Student: The target is the HalOD1 output domain-containing protein from Halobaculum sp. DT92.

Target sequence: MIVPNGGHGTRERLRTPPAHAGEVVRCDPADPDTVVDAVVEAVARASGTEPLALSPLVGVVDPDALGAVLRVATSDSTISFRYHGHDVTVRGDGRVAASDPGA

Starting minibinder: RSALGIYVSIFLEVARETDDPDEAIERYYERLEEEGLDPDEVLIFDREILKAIFEEYKRIELRRR

In silico complex, binder last:
């Protein structure tokens, strides 16, 4: 998966994901596909699960509706929902975080 | 049939009934309570995002007319 991040004769070409669960994944809030990818990635990291093993996000939130809401959101605005047993918060500035709901 | 779609649909229904975003938000919470939905348990819109949705919805309505 990440070939260049460790520098196998190459310098850092990809950003290393944060090491801790619940850390921020960045997306372009104007692009719904990046938002979906960021939500899935954030939850996968928080749960230690592969993205392909997660249930489809569309079963929880409509990606088109999510994108429409984010297009009108201010930078400080948030949408929060539960996905795959985690609380997901999406900010209008494109920051996505996932965390356990506290049990 | 996502939770987001349901909550947005309810908000847009009440938004059609008024031109005041604060009134629409109050009706939205009342409608959720009538449906047995808790806005803090499943999906949370902060107040600013609800106002932004309202204004964009009204803007789109005006363009169609």
């Amino acid at each position: 998966m990440i070939v260049p991040n460790g520098g196998h004769g190459t310098r850092e070409r990809l950003r290393t994901p944060p090491a801790h669960a619940g850390e921020v994944v960045r997306c372009d809030p104007a692009d719904p596909d990046t938002v979906v990818d960021a939500v899935v990635e954030a939850v996968a990291r928080a749960s230690g699960t592969e993205p392909l093993a997660l249930s489809p996000l569309v079963g929880v939130v409509d990606p088109d509706a999510l994108g429409a809401v984010l297009r009108v959101a201010t930078s400080d605005s948030t949408i929060s929902f539960r996905y795959h047993g985690h609380d997901v918060t999406v900010r209008g500035d494109g920051r996505v975080a996932a965390s356990d709901p506290g049990a | 049939r996502s939770a987001l779609g349901i909550y947005v649909s309810i908000f847009l229904e009440v938004a059609r009934e008024t031109d005041d975003p604060d009134e629409a938000i109050e009706r939205y919470y009342e409608r959720l309570e009538e449906e047995g939905l808790d806005p803090d348990e499943v999906l949370i819109f902060d107040r600013e995002i609800l106002k932004a949705i309202f204004e964009e919805y009204k803007r789109i309505e005006l363009r169609r007319r």

All structures and binding outcomes here are computed predictions, not measurements.

The first trial changes binder Phe45 to Ile, in the strand of a design with no reliable pose. Should this count as a gain of binding?

Tutor: Yes, a predicted gain, and it becomes the parent sequence. Ile45 rests against target Ile79. Its branched side chain favors strands and may fit better than a ring.

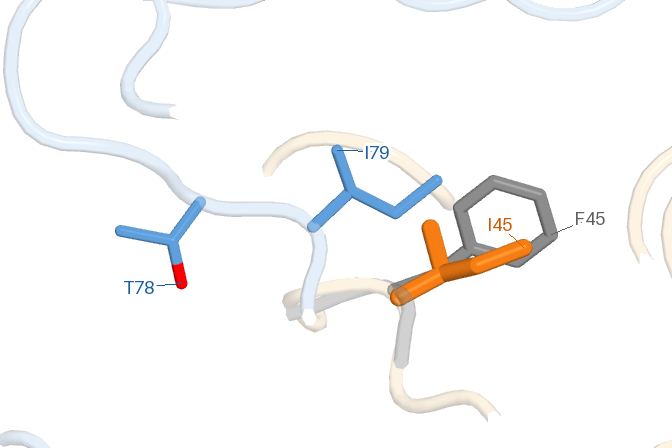
Phe45 to Ile near target Thr78 and Ile79, with the old binder overlaid on the new pose, the old side chain gray, the new orange and target residues blue. In every panel, a dashed line is a polar contact in that particular model; the description keeps to bonds found in a majority of the models.

Student: Binder Leu43 touches target Ile79 and Phe81, while binder Ile44 pairs backbones with target Ser80. Could Leu43 to Asn plus Ile44 to Leu weaken the interaction?

Tutor: Yes, predicted binding falls sharply, leaving no reliable pose. Lost hydrophobic contact or a less stable strand could be responsible.

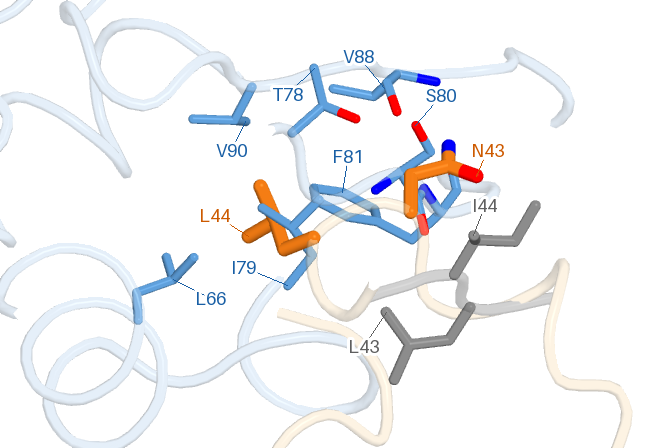
Leu43 to Asn and Ile44 to Leu, overlaid on the earlier pose near target Ile79, Ser80 and Phe81.

Student: Binder Ala3 touches target Val60 and hydrogen-bonds to its backbone and Gly59's; binder Ile45 contacts target Ile79. Is binding worse or better with Ala3 to Gly and Ile45 to Leu?

Tutor: Much worse, by prediction, with no convincing placement. Glycine may loosen the first helix, and leucine may suit the strand less.

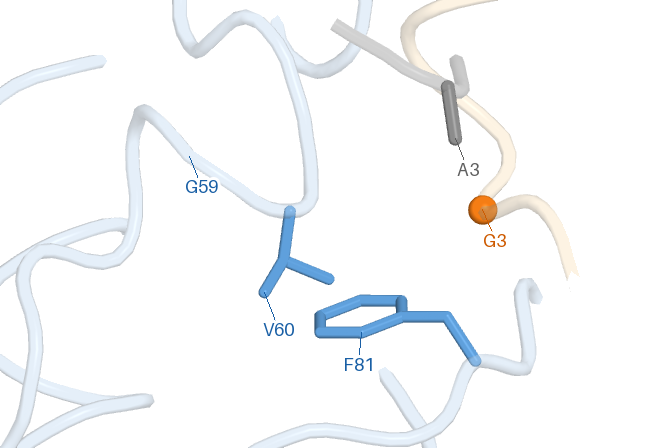
Ala3 to Gly near target Gly59, Val60 and Phe81.

Student: Binder Leu4 nestles among target Val61, Ala65, Leu66, Val69 and Ile79, which binder Ile45 also touches. Is Leu4 to Asp with Ile45 to Ala a downgrade?

Tutor: Yes, a large predicted downgrade, without a dependable pose. Burying a charge is probably costly, and alanine offers less hydrophobic surface.

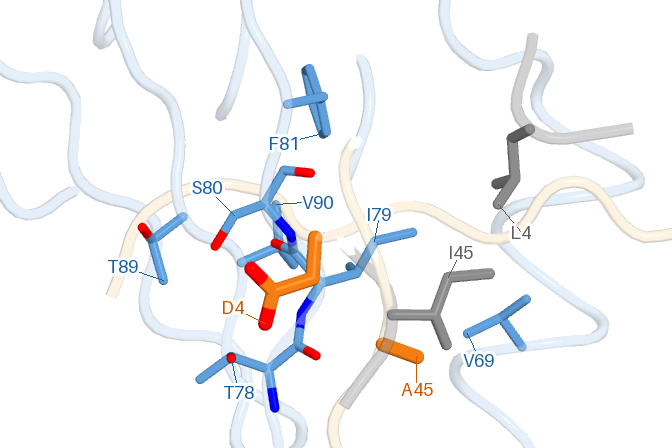
Leu4 to Asp and Ile45 to Ala, overlaid on the earlier pose near target Val69, Ile79 and Phe81.

Student: Binder Ile44 pairs with target Ser80. Does Ile44 to Val gain binding?

Tutor: No, predicted binding is about neutral, so the parent sequence stays. The pairing persists, and binder Glu56 gains a salt bridge to target Arg71. Either side chain seems to support this backbone contact.

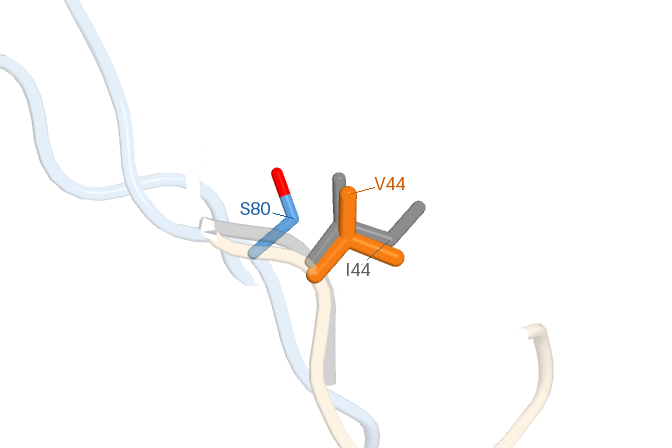
Ile44 to Val beside target Ser80.

Student: Binder Leu43 contacts target Ile79 and Phe81, next to that Ser80 pairing. Could Leu43 to Ile with Ile44 to Val weaken binding?

Tutor: Unlikely; it is predicted to stay similar, and neither edit is kept. The pairing holds, Ile43 retains only Phe81, and binder Glu48 loses its hydrogen bond to target Thr74. Strand-friendly hydrophobic residues seem tolerated.

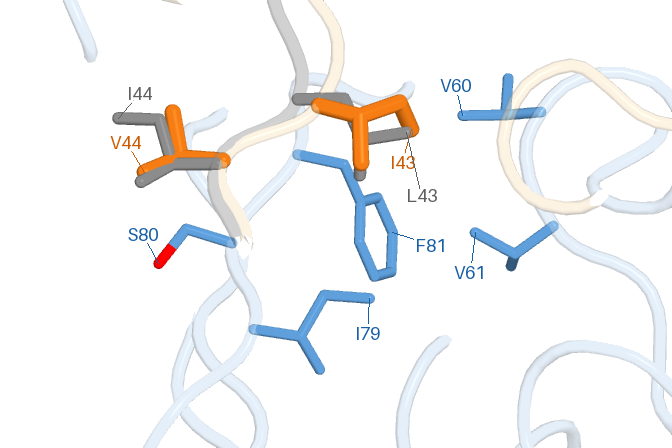
Leu43 to Ile and Ile44 to Val near target Ile79, Ser80 and Phe81.

Student: In the binder's first and third helices, Val8 grazes target Val69 and Ala52 touches target Val72. Is binding worse or better with Val8 to Leu and Ala52 to Arg?

Tutor: Better, in the predictions, and both are kept. Leu8 reaches target Ala65 and Val69; Arg52 spans target Val72 and Thr74. Binder Glu56 bridges to target Arg71, while binder Glu48 loses its Thr74 bond. Longer side chains may fill gaps, though neither earns sole credit.

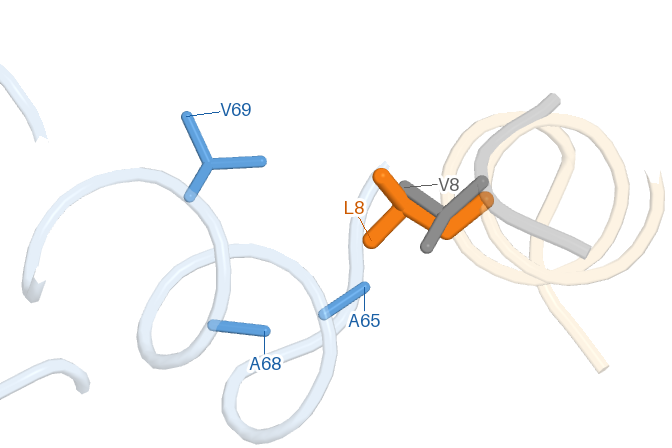
Val8 to Leu near target Ala65, Ala68 and Val69.

Student: Binder Ala3 bonds to target Gly59 and Val60, and binder Ile44 to target Ser80, all through backbones. Is Ala3 to Leu with Ile44 to Val a downgrade?

Tutor: No, a predicted upgrade, and both join the parent sequence. The contacts are unchanged and don't explain it.

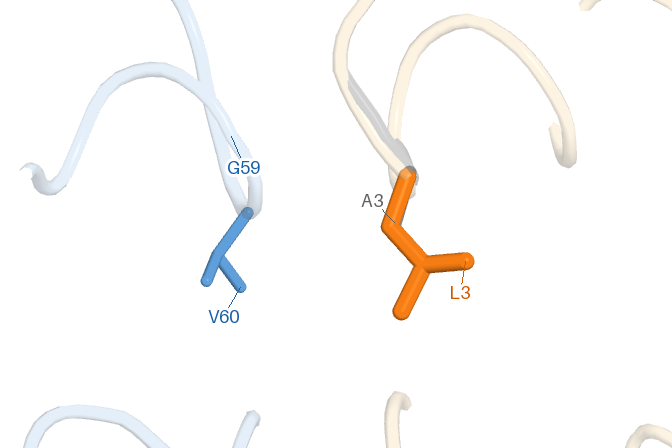
Ala3 to Leu beside target Gly59 and Val60.

Student: Binder Leu3 lies against target Val60, and binder Arg52 against target Val72 and Thr74. Does Leu3 to Phe with Arg52 to Ser gain binding?

Tutor: No, it loses predicted binding. Phe3 keeps the same contacts, but Ser52 misses Thr74, so shorter reach may contribute.

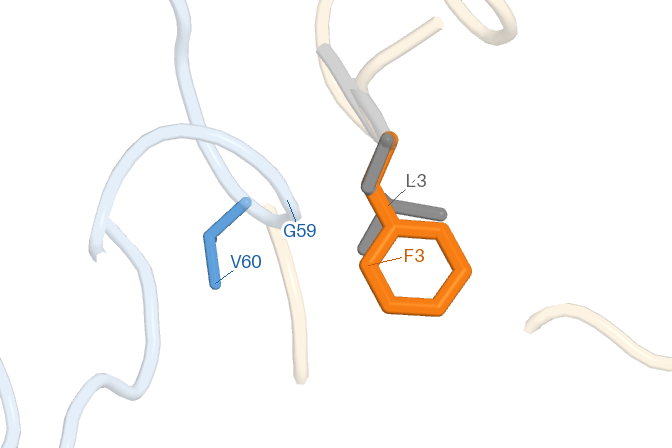
Leu3 to Phe beside target Gly59 and Val60.

Student: Binder Leu4 occupies the hydrophobic patch around target Leu66, and binder Arg52 covers target Val72 and Thr74. Could Leu4 to Lys with Arg52 to Gln weaken binding?

Tutor: Yes, severe weakening is expected, and no trustworthy pose emerges. As with aspartate, charge in that patch is a plausible cause, though not isolated.

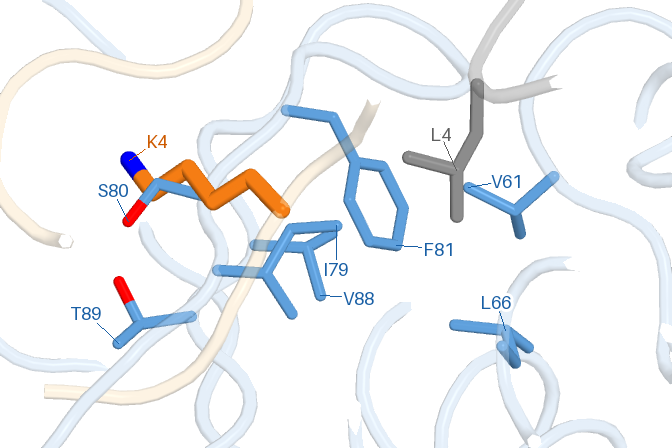
Leu4 to Lys, overlaid on the earlier pose near target Val61, Leu66 and Ile79.

Student: Binder Leu8 touches target Ala65 and Val69; Ile49, in the binder's third helix, meets target Val69, Ala73, Ser77 and Thr78. Is binding worse or better with Leu8 to Phe and Ile49 to Phe?

Tutor: Far worse, as modelled. Phe49 adds target Val72 and Ile79, but Phe8 loses Ala65, and binder Leu3 loses contacts with target Gly59 and Val60. The rings may displace the first helix.

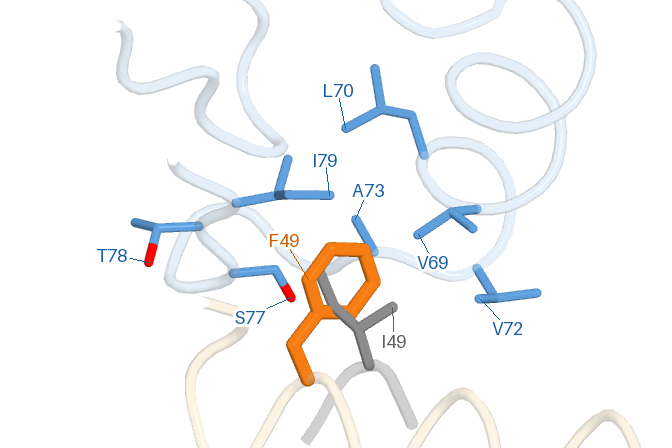
Ile49 to Phe among target Val69, Val72, Ala73 and Ile79.

Student: Binder Ile45 rests on target Ile79. Is Ile45 to Phe a downgrade?

Tutor: Yes, a large one by prediction. Phe45 keeps Ile79 and reaches target Val69, but binder Leu4 and Leu8 both lose Val69, and Leu8 also loses target Ala65. The ring appears to crowd them out.

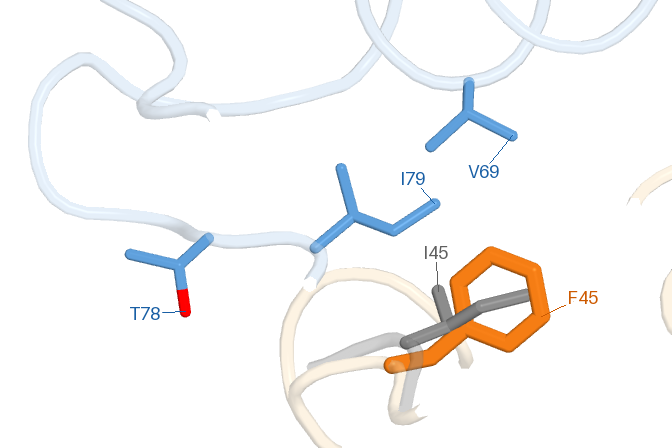
Ile45 to Phe near target Val69, Thr78 and Ile79.

Student: Binder Arg52 contacts target Val72 and Thr74. Should Arg52 to Ile count as a gain?

Tutor: No, predicted binding drops. Ile52 keeps only Val72, which binder Ile53 now also touches. Like serine, isoleucine seems too short to reach Thr74.

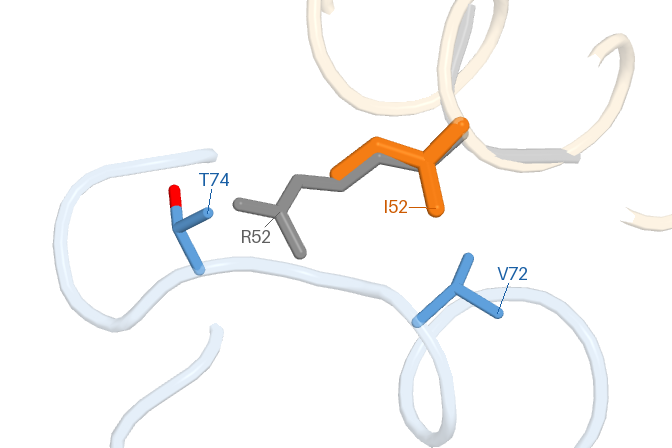
Arg52 to Ile near target Val72 and Thr74.

Student: Binder Ser2, in a loop, touches target Val61 and hydrogen-bonds to target Asp62, while binder Leu4 fills the hydrophobic patch. Could Ser2 to Arg with Leu4 to Trp weaken binding?

Tutor: Yes, greatly, according to predictions that give no reliable pose. Tryptophan may be too bulky, and arginine may disrupt serine's close polar fit.

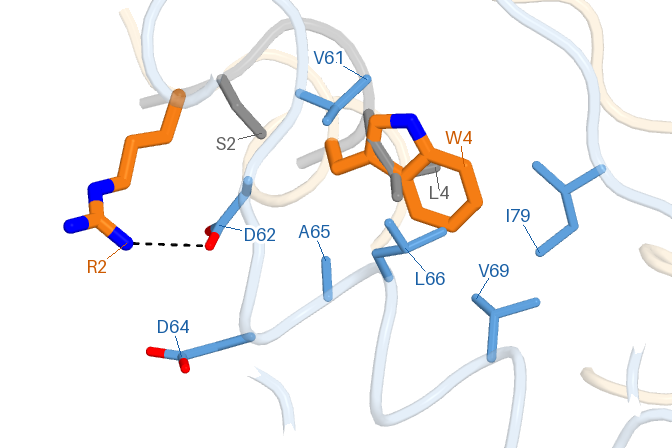
Ser2 to Arg and Leu4 to Trp near target Val61, Asp62 and Leu66.

Student: Binder Leu4 also bonds to target Val60's backbone, and binder Glu56, in the third helix, only brushes target Arg71. Is binding worse or better with Leu4 to Phe and Glu56 to Pro?

Tutor: Much worse, as computed. Phe4 keeps the patch but loses the Val60 bond, and Pro56 makes no stable contact. Binder Ser2, Leu3 and Leu8 also lose interactions. The ring may shift one helix, and proline may distort the other.

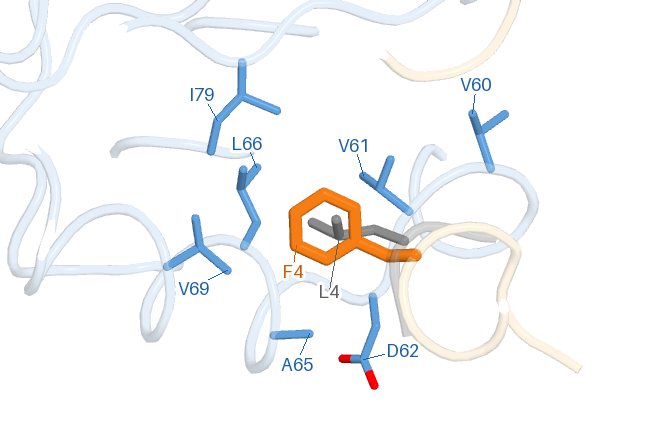
Leu4 to Phe among target Val60, Val61, Leu66 and Val69.

Student: Binder Leu4 sits in its patch, while binder Asp46, in a loop, touches target Ser77 and hydrogen-bonds with target Thr78. Is Leu4 to Ile with Asp46 to Glu a downgrade?

Tutor: Yes, a steep predicted downgrade, with no credible pose. Both edits preserve chemical character, suggesting that branching at 4, length at 46, or both matter.

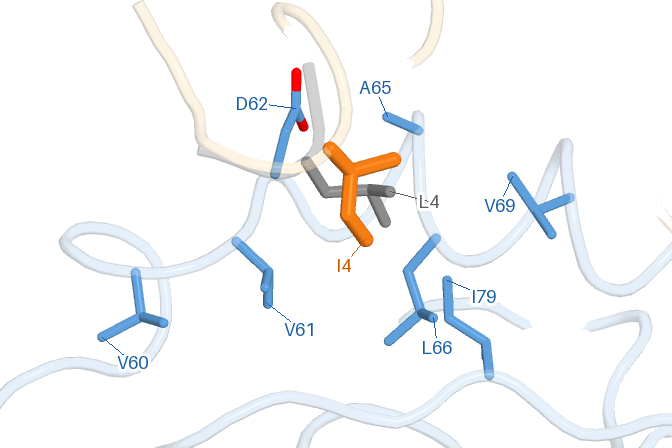
Leu4 to Ile among target Val61, Ala65, Leu66 and Ile79.

Student: Binder Leu3 leans on target Val60 and bonds to its backbone and Gly59's. Does Leu3 to Ala gain binding?

Tutor: No, a loss is predicted, although those contacts remain and binder Arg52 adds a hydrogen bond to target Val72's backbone. This isolates a benefit of leucine, perhaps from covering Val60 more fully.

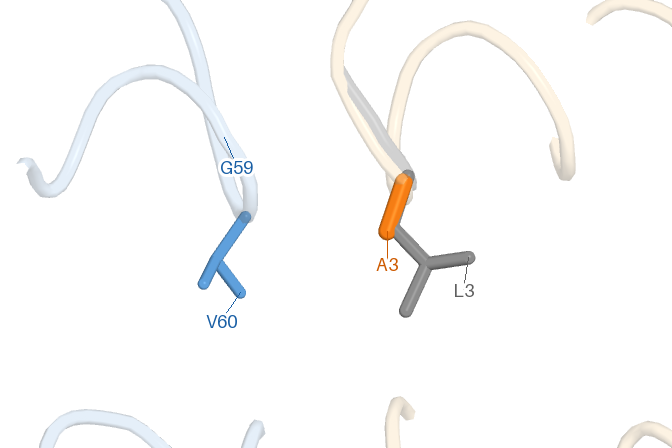
Leu3 to Ala beside target Gly59 and Val60.

Student: Binder Asp40, in a loop, has no lasting target contact, and binder Leu43 touches target Phe81. Could Asp40 to Tyr with Leu43 to Ile weaken binding?

Tutor: Unlikely; it is predicted to strengthen, and both are kept. Tyr40 makes no stable contact, Ile43 just skims target Val60, Ser80 and Phe81, and binder Glu41 gains a salt bridge to target Arg82. The loop may sit better, but neither edit is isolated.

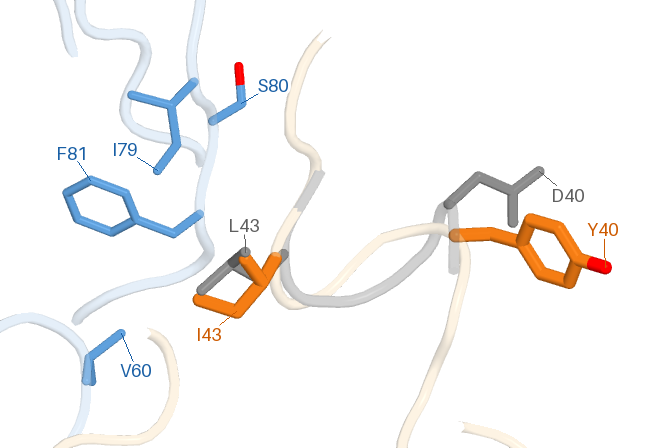
Asp40 to Tyr and Leu43 to Ile, with target Val60, Ser80 and Phe81.

Student: Binder Asp22, in the second helix, has no consistent target contact. Is Asp22 to Glu a downgrade?

Tutor: No, essentially a lateral move in the predictions, so the parent sequence stays. Glu22 also remains off the interface, which probably explains it.

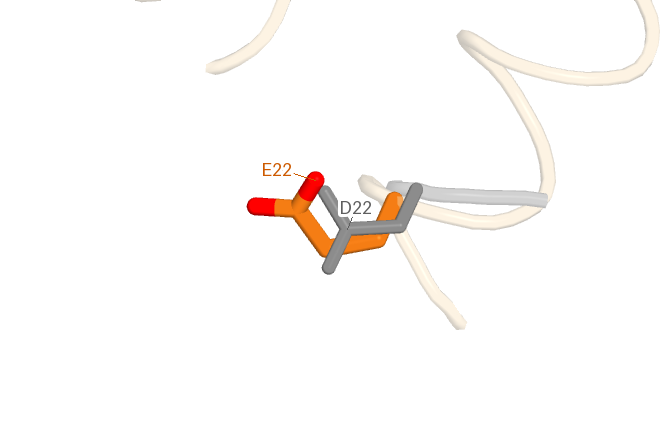
Asp22 to Glu, with no target residue close enough to show.

Student: Which design is best overall?

Tutor: The one carrying Ala3 to Leu, Val8 to Leu, Asp40 to Tyr, Leu43 to Ile, Ile44 to Val, Phe45 to Ile and Ala52 to Arg. Its predicted binding is far better than the start's, with a confidently modelled interface.

Final sequence: RSLLGIYLSIFLEVARETDDPDEAIERYYERLEEEGLDPYEVIVIDREILKRIFEEYKRIELRRR

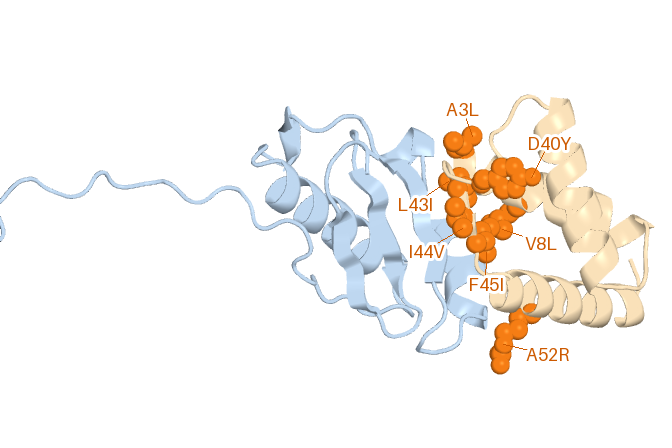
The final complex, with the target pale blue, the binder pale orange and side chains differing from the start as orange spheres.

Student: What does this target want from a binder?

Tutor: The predictions favor medium-sized aliphatic side chains on the target's hydrophobic surface around Val69 and Ile79: leucine at binder positions 4 and 8, and isoleucine at 45 and 49. They also prefer leucine at 3 against target Val60, and a long arginine at 52 spanning target Val72 and Thr74.

In the favored pose, binder Val42, Val44 and Asp46 pair backbones with target Arg82, Ser80 and Thr78, with valine or isoleucine acceptable at 44. Short polar side chains, binder Ser2 and Asp46, hydrogen-bond to target Asp62 and Thr78, while binder Glu41 and Glu56 form salt bridges with target Arg82 and Arg71.

The predictions disfavor phenylalanine at 45, alanine at 3 and isoleucine at 52. Combined edits also argue, less directly, against charge, rings or altered branching at 4, rings at 8 and 49 together, and glycine or proline in the contacting helices.